Nanobody mutations against a Gossypium S-protein homolog

A lysine on one of the target's loops stands out at this site, its positive charge met by acidic side chains of the starting nanobody. The target is an S-protein homolog from Gossypium (cotton), and the sequence used may be a single domain of it. All structures and effects described here come from a prediction model rather than from measurement, so real binding may differ.

Target sequence: MNASPINWLLSLMHLFVASEAILPRHKVDVLIYNYLQNGTDLTVHCKSKDDDLGVHLLAFRNYYEFKFRPNLFGTTLFYCSMQWDGRMHWFDIYTSERDTCTYCLWNVKPEGPCLVEYKKVTCYSWNTDA

Starting nanobody: QVQLVESGGGLVQAGGSLRLSCTASGYISNIHSMAWYRQAPGKERELVAAITRRLKPGYADSVKGRFTISRDNTKNTVSLQMDSLKPEDTAVYYCNAELRLVGSPDLYDFWGQGTQVTVSS

In silico complex, binder last:
């Protein structure tokens, strides 16, 4: 009975290599900063179709960070509630349809989130409920 | 409250064509994406094609170049034109929609009942 170490290692290597190498996708890094005002805490709760990222309380200028790989079909969407002073707001913090950033830095201001990129800041309004 | 109704399945010879259609109805605020999945006997359900609100399509490698997904946002209808069909395309095809209901910011999945596509040699 020969259970050689080389055959066992090759079997494990095939499993890892096949699963990793078949569908490589770039990783997206989302950072959400509290830019409301000094003394105002921001409560952030982000979800996708398949993920609930939990509730995070951010003091002024602190941040929450999460990473993911967008799906190959271009339908990835993460949406967040943003709550302070008893008021709740919603925003689609990442969509494959809108976003091209791989490092997506958001400054959350009372008027809405602003995406900070090299030499460009783009500000959005909060989602309106239907 | 939300219903997806599919049509267009059937039996076709290899090399032939079929067009699937699916309409979403109910108290819908907006539809983020619509998609077609398929499940062959003994296999896991797989995503075949998806299309976003802005009509950006995505395809599985196995169907790229043969299938075309399209979407009519005024009718909340998605269609899948399937050309150059192969026996390997035989499966139950399911319509899927990722959408928001009126009054909720949450994203929910809804599914159709499935329609059989059979491709004979």
């Amino acid at each position: 009975m020969n259970a050689s170490p080389i055959n066992w290692l090759l079997s494990l290597m095939h499993l890892f290599v096949a699963s990793e190498a078949i569908l490589p996708r770039h990783k997206v890094d989302v950072l959400i900063y509290n830019y409301l005002q000094n003394g105002t805490d921001l409560t952030v709760h982000c979800k996708s179709k398949d993920d609930d990222l939990g509730v995070h309380l951010l003091a002024f200028r602190n941040y929450y960070e999460f990473k993911f790989r967008p799906n190959l079909f271009g339908t990835t969407l993460f949406y967040c509630s943003m709550q302070w002073d008893g008021r709740m707001h919603w925003f689609d913090i990442y969509t494959s349809e809108r976003d091209t950033c791989t490092y997506c830095l958001w400054n959350v201001k009372p008027e809405g989130p602003c995406l900070v990129e090299y030499k460009k800041v783009t500000c959005y309004s909060w989602n309106t409920d239907a | 409250q939300v219903q997806l109704v599919e049509s267009g399945g059937g039996l076709v010879q290899a090399g032939g064509s079929l067009r699937l259609s699916c309409t979403a109805s109910g108290y819908i605020s907006n539809i983020h994406s619509m998609a077609w999945y398929r499940q062959a006997p003994g296999k896991e359900r797989e995503l075949v094609a998806a299309i976003t609100r802005r009509l950006k399509p995505g395809y599985a490698d196995s169907v790229k170049g043969r299938f075309t997904i399209s979407r009519d946002n005024t009718k909340n209808t998605v269609s899948l034109q399937m050309d150059s069909l192969k026996p390997e395309d035989t499966a139950v095809y399911y319509c899927n929609a990722e959408l928001r209901l009126v009054g909720s910011p949450d994203l929910y999945d809804f599914w159709g009942q499935g329609t059989q596509v059979t491709v004979s040699s």

Residues are numbered sequentially along each chain, without an antibody numbering scheme. The lysine is target Lys49. Nearby, the target's strands present Lys47, Leu77, Tyr79, Trp90 and Asp92, while its loops supply Phe73, Thr75 and Glu97. The nanobody engages them with its binding loops, CDR1, CDR2 and CDR3, and with part of its framework. Every mutation is in the nanobody, and each mutant is built from and compared with the template, meaning the best design so far.

1. Q: What happens when Tyr59 in CDR2 is changed to Gly? A: Predicted affinity decreases, and the starting design remains the template. Position 59 only grazes target Phe73 with either residue, but the neighboring framework residue Ala60 stops packing against that ring. Glycine allows more backbone freedom, so the tyrosine may matter mainly by holding this stretch in place.

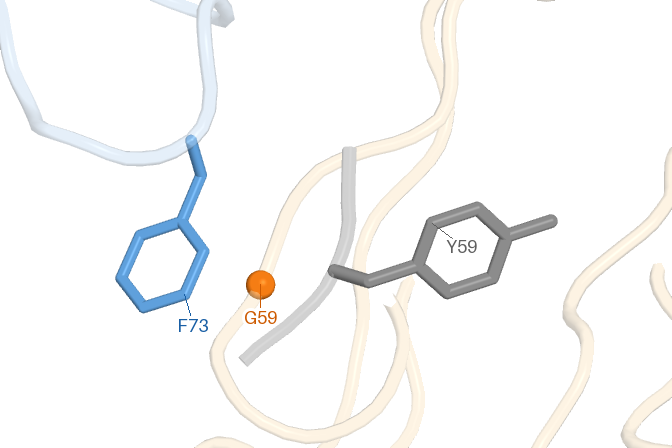
Tyr59 to Gly near target Phe73, with the old side chain in gray, the new residue in orange and target residues in blue. Each close-up shows one of several predicted models, with close polar atoms joined by dashes; the text follows the consensus of the predictions, so the two can differ.

2. Q: How does the nanobody fare with Ser29 to Gly in CDR1 and Arg54 to Glu in CDR2? A: It is a poorer predicted binder, so neither mutation is kept. Arg54 lies against target Glu97 and hydrogen-bonds to it through its backbone, whereas Glu54 ends up near the like charge of target Asp50. Gly29 gives up a faint contact with target Ala130. The pose shifts, costing the Thr52 hydrogen bond to target Glu97, Glu98 packing on target Lys49 and the Leu107 backbone bond to target Tyr79. Repulsion is a plausible cause, though the glycine could contribute.

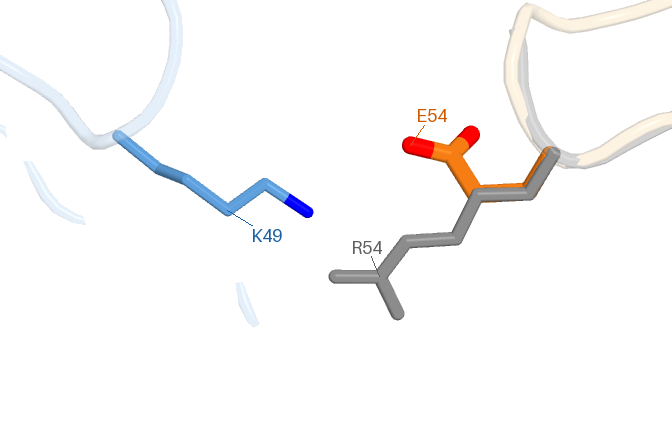
Arg54 to Glu with target Lys49, the old binder laid onto the new pose.

3. Q: What do Arg54 to Tyr and Leu55 to Lys, both in CDR2, do together? A: This mutant ranks lower, and the template stays. Tyr54 still rests on target Glu97 but lacks the backbone hydrogen bond, and Lys55 loses the leucine's marginal contact with the same glutamate. The missing bond may explain the decline, but the two mutations cannot be separated.

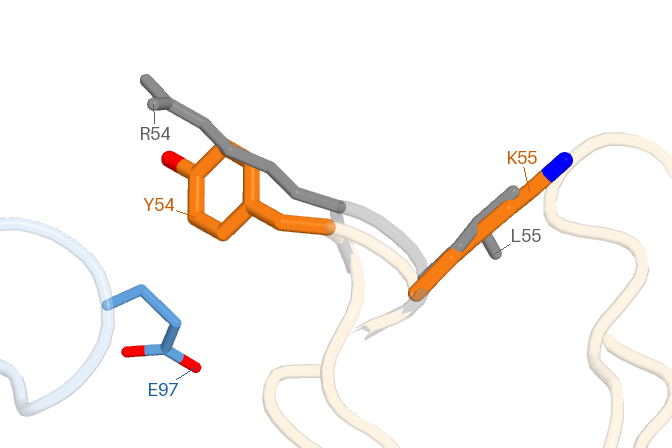
Arg54 to Tyr and Leu55 to Lys beside target Glu97.

4. Q: What follows from Ala50 to Ser in CDR2 with Arg100 to Gln in CDR3? A: Predicted affinity decreases sharply, and both are dropped. The model can no longer place the nanobody reliably, so only the old contacts offer clues. Ala50 merely brushes target Phe73 and Thr75, while Arg100 forms a salt bridge with target Asp92. Neutral glutamine cannot supply that charge pairing, which makes it the likelier cause, although it is not tested alone.

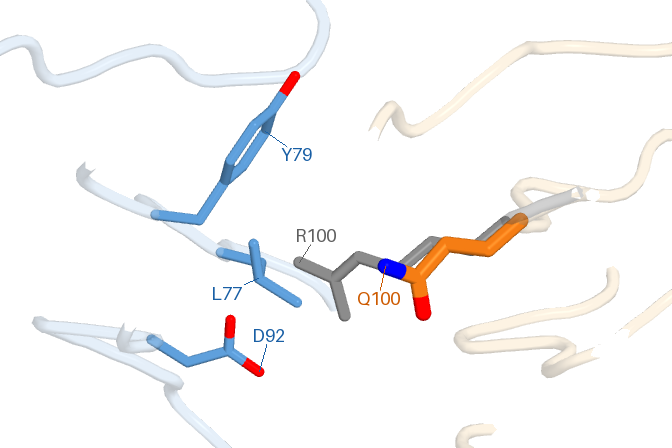
Arg100 to Gln with target Leu77, Tyr79 and Asp92, the mutant laid onto the earlier pose.

5. Q: What is the effect of Ser29 to Phe in CDR1? A: The mutant is predicted to bind more tightly and becomes the template. Serine hardly reaches target Ala130, whereas phenylalanine packs against both Asp129 and Ala130 at the end of the target chain. This is a lone mutation, so the gain belongs to it, probably because the large ring covers surface that a small residue leaves open.

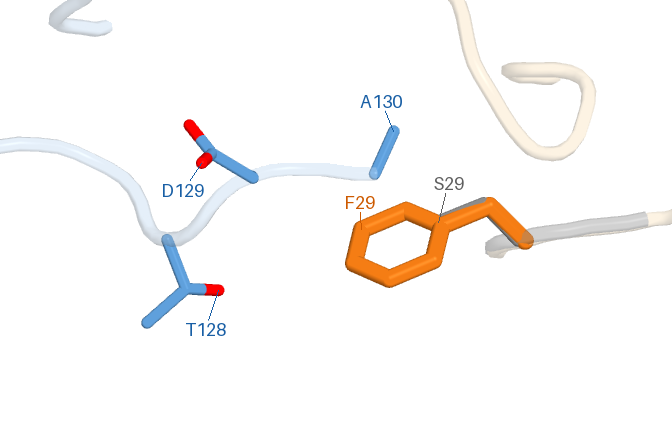
Ser29 to Phe beside target Thr128, Asp129 and Ala130.

6. Q: What comes of Lys56 to Arg in CDR2 plus Glu98 to Tyr in CDR3? A: Predicted affinity increases, and both mutations enter the template. Glu98 forms a salt bridge with target Lys49; Tyr98 still packs on that lysine but hydrogen-bonds to its backbone instead. Position 56 trades a glancing contact with target Ser96 for one with Glu97. Elsewhere, Asp106 gains packing on target Tyr79, and Thr52 on target Glu97. A ring lying along the lysine's hydrocarbon stem may be worth more than the lost charge pair, but Arg56 could share the credit.

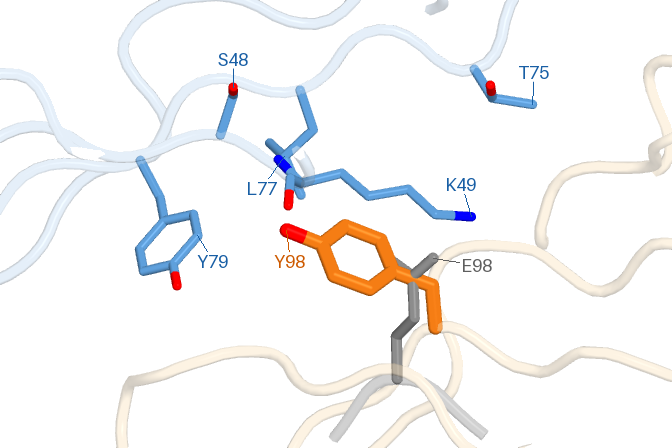
Glu98 to Tyr among target Ser48, Lys49, Thr75, Leu77 and Tyr79.

7. Q: How does Pro105 to Ala in CDR3 compare? A: Predicted affinity is essentially unchanged, and the template keeps proline. Both residues pack against target Trp90, and Arg56 settles onto target Glu97 in the mutant. A small nonpolar side chain seems enough to meet the tryptophan, with no evident need for proline's rigidity.

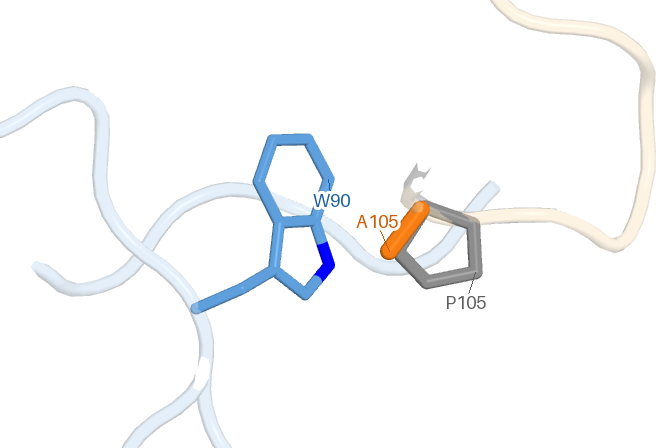
Pro105 to Ala against target Trp90.

8. Q: And Leu99 to Ile, also in CDR3? A: It ranks about level with the template and is not adopted. Neither side chain makes a lasting contact with the target, so exchanging one nonpolar isomer for the other presumably leaves the interface as it is.

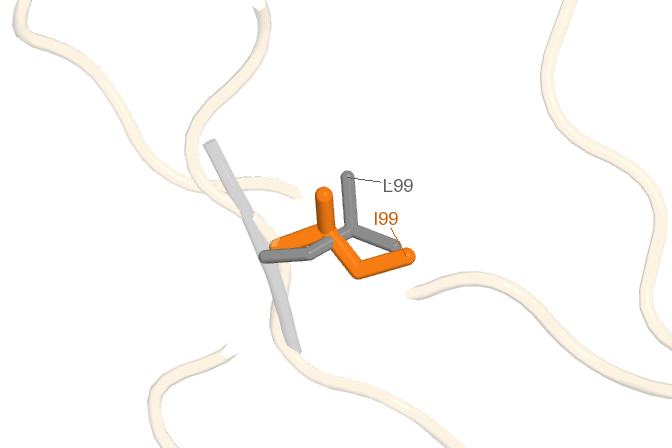
Leu99 to Ile, with no target residue close enough to be drawn.

9. Q: What happens with Tyr98 to Phe and Arg100 to Thr in CDR3? A: The mutant is a far poorer predicted binder and is set aside. It has no dependable modelled pose. Phenylalanine lacks the hydroxyl that probably makes the Tyr98 bond to the backbone of target Lys49, and threonine cannot replace the Arg100 salt bridge with target Asp92. Either loss could matter, though the collapse echoes mutant 4, which also lacks this arginine.

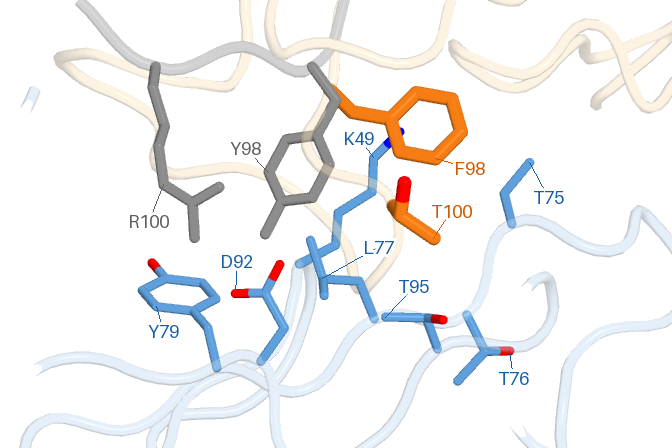
Tyr98 to Phe and Arg100 to Thr near target Lys49, Leu77, Tyr79 and Asp92, the mutant laid onto the earlier pose.

10. Q: What do Tyr98 to Asp and Leu107 to Ile do in CDR3? A: Together they are predicted to destabilize the complex, so the template stands. Ile107 preserves the leucine's packing on target Leu77 and Tyr79 and its backbone bond to Tyr79. Asp98 swaps the bond to the backbone of target Lys49 for a salt bridge, but the lysine loses its salt bridge with Asp109 and a hydrogen bond that framework Tyr37 makes in the template. The new acid may simply displace existing partners, although an effect of isoleucine is not excluded.

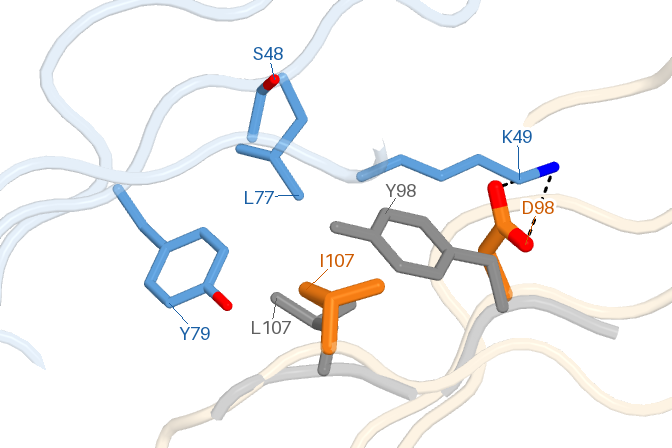
Leu107 to Ile and Tyr98 to Asp with target Ser48, Lys49, Leu77 and Tyr79.

11. Q: What results from Gly58 to Leu in CDR2 and Asp109 to Leu in CDR3? A: The nanobody is predicted to bind much more weakly, and neither is retained. Its placement becomes uncertain. In the template, Gly58 just skims target Phe73, and Asp109 lies against target Lys49 in a salt bridge. Leucine cannot pair with that charge, and at position 58 it may crowd the phenylalanine or strain the loop. The result does not distinguish these explanations.

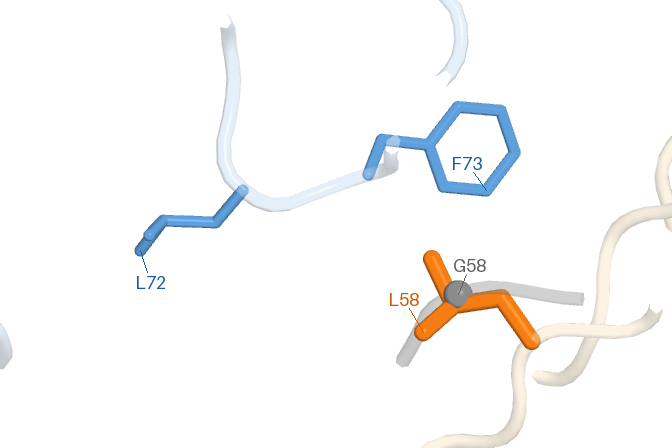
Gly58 to Leu near target Leu72 and Phe73.

12. Q: What does Thr52 to Ile in CDR2 do? A: The mutant ranks lower, so threonine stays. Both residues pack on target Thr75 and Glu97, and isoleucine also reaches Gly74, but it has no hydroxyl to hydrogen-bond with Glu97. Arg53 gains a salt bridge to that glutamate, while Arg54 loses its packing and backbone bond there, and Ser33 comes away from target Thr75. The small polar threonine appears to organize this patch in a way that extra nonpolar bulk cannot.

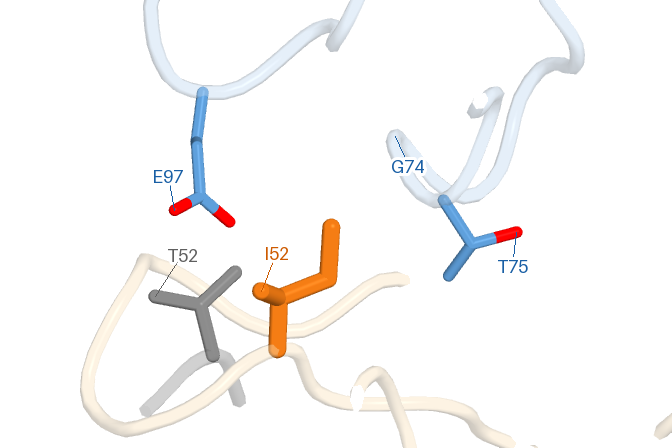
Thr52 to Ile with target Gly74, Thr75 and Glu97.

13. Q: What is the outcome of Arg53 to Glu in CDR2? A: Predicted affinity decreases steeply, and the template is unchanged. Arg53 has only a fringe contact with target Glu97, and Glu53 has no stable contact at all. Yet the pose moves, parting Ser33 from target Thr75, Thr52 from its packing on target Glu97, and Tyr37 from its bond to target Lys49. The residue's own contacts do not explain so large an effect; reversing a charge near an acidic target loop may.

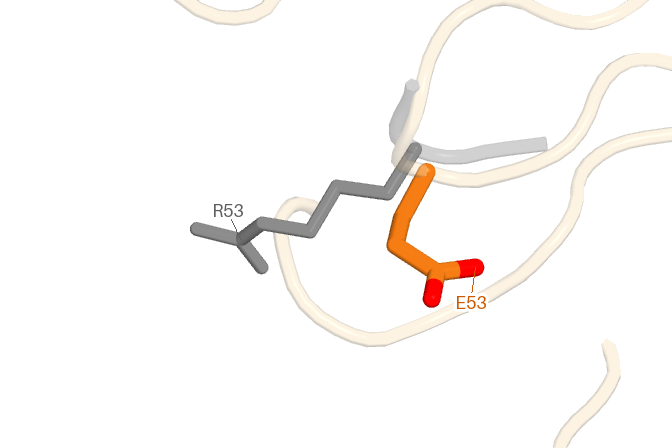
Arg53 to Glu, the old binder laid onto the new pose, with no target residue close enough to be drawn.

14. Q: How do Pro57 to Trp in CDR2 and Gly103 to Met in CDR3 fare? A: This mutant is predicted to bind more weakly and is not carried forward. Tryptophan makes no more of target Phe73 than proline does, both just grazing it. Gly103 shares a backbone-to-backbone hydrogen bond with target Ala130, which dwindles to a light touch with methionine. Ala60 also stops packing on target Phe73, and Asp109 on target Lys49. Proline and glycine may both help shape their loops, but their separate roles are unresolved.

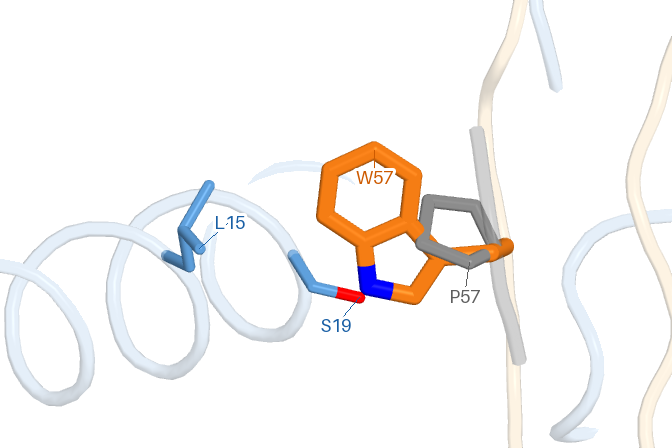
Pro57 to Trp with target Leu15 and Ser19, the old binder laid onto the new pose.

15. Q: What about Ser33 to Asp in CDR1 with Tyr98 to Gln in CDR3? A: The pair ranks far lower and is discarded. No trustworthy pose emerges. Ser33 sits against target Thr75, where a charged aspartate might be hard to bury, and glutamine lacks the ring that Tyr98 lays on target Lys49. Either change, or both, could be responsible.

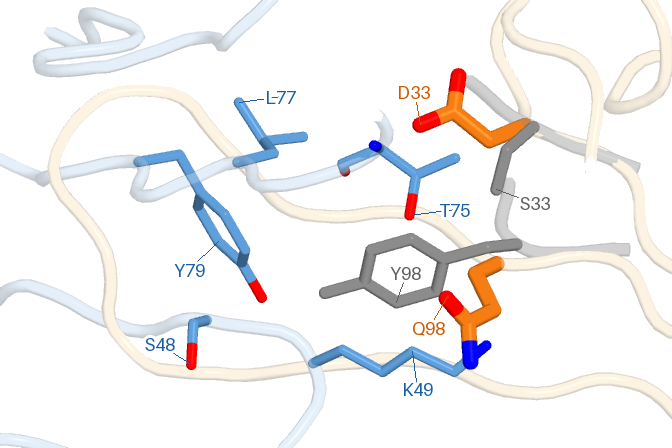
Tyr98 to Gln and Ser33 to Asp near target Lys49, Thr75 and Leu77, the mutant laid onto the earlier pose.

16. Q: What happens with Arg54 to Gly in CDR2 and Asp106 to Glu in CDR3? A: The result is a better predicted binder, which becomes the template. Gly54 gives up the arginine's packing on target Glu97 but keeps the backbone hydrogen bond, and Arg56 now packs there. Glu106 retains the salt bridge with target Lys47 and the contact with Tyr79, and its longer side chain also reaches target Trp90. That added reach may drive the gain, though neither mutation is isolated. Position 54 evidently can do without a positive charge here.

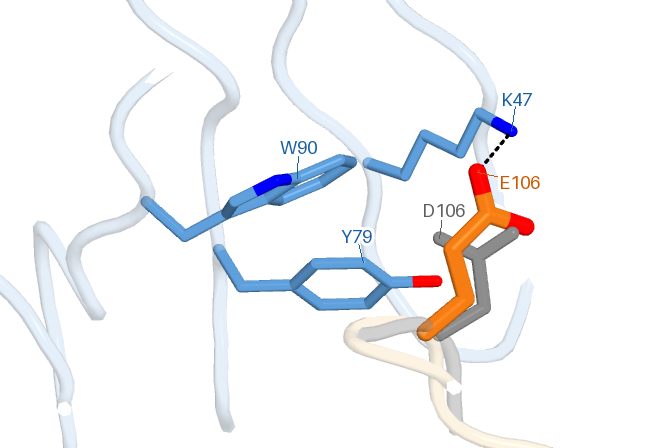
Asp106 to Glu with target Lys47, Tyr79 and Trp90.

17. Q: What is the effect of His32 to Phe in CDR1 with Gly54 to Ser in CDR2? A: They are predicted to destabilize the complex severely, and the template stays. The model finds no convincing pose. His32 packs on target Leu77 and hydrogen-bonds to the backbone of target Thr75, a bond that a phenylalanine ring cannot make. Serine could in principle keep the Gly54 backbone bond to target Glu97, as arginine does, so suspicion leans toward position 32, without proof.

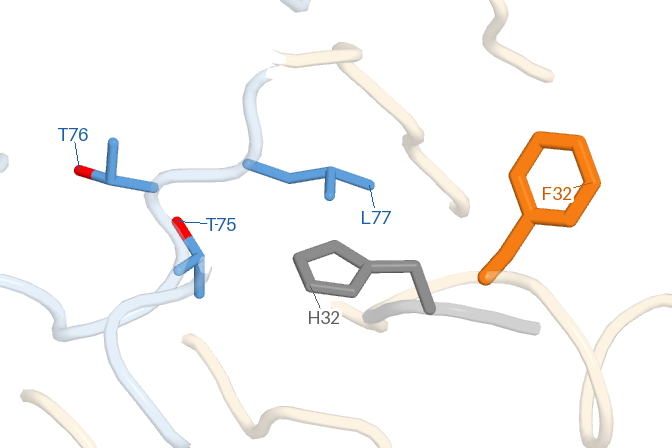
His32 to Phe near target Thr75, Thr76 and Leu77, the mutant laid onto the earlier pose.

The best design overall is mutant 16, which carries Ser29 to Phe, Arg54 to Gly, Lys56 to Arg, Glu98 to Tyr and Asp106 to Glu. It ranks far higher than the starting nanobody, and its interface is modelled with confidence.

Final sequence: QVQLVESGGGLVQAGGSLRLSCTASGYIFNIHSMAWYRQAPGKERELVAAITRGLRPGYADSVKGRFTISRDNTKNTVSLQMDSLKPEDTAVYYCNAYLRLVGSPELYDFWGQGTQVTVSS

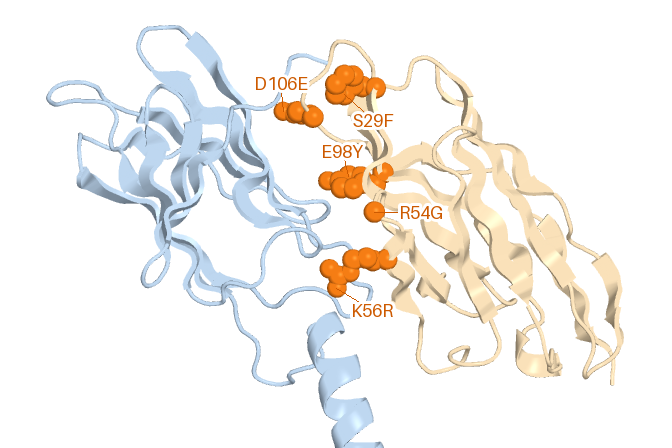
The final complex, with the target in pale blue, the nanobody in pale orange and side chains that differ from the start as orange spheres.

What does this target want from a binder? In CDR3, the predictions favor matched charges: Arg100 for target Asp92, Glu106 for target Lys47 and Asp109 for target Lys49. That last lysine also takes a tyrosine at 98 and a hydrogen bond from Tyr37. Nonpolar contacts complete the fit, with Leu107 on target Leu77 and Tyr79, proline or alanine at 105 on target Trp90, and framework Leu47 and Ala60 on target Phe73. A large ring at 29 covers the target's chain end, where Gly103 adds a backbone bond.

Around target Thr75 and Glu97, the predictions favor compact hydrogen-bonding residues, His32, Ser33 and Thr52, along with a backbone bond from position 54 and arginines at 53 and 56. The clearest things to avoid, each shown by a lone mutation, are glutamate at 53, isoleucine at 52 and glycine at 59. Paired mutations also argue, less firmly, against removing the charges at 100 and 109, replacing His32 or Tyr98, putting acids at 33 or 54, and adding bulk at 57, 58 or 103.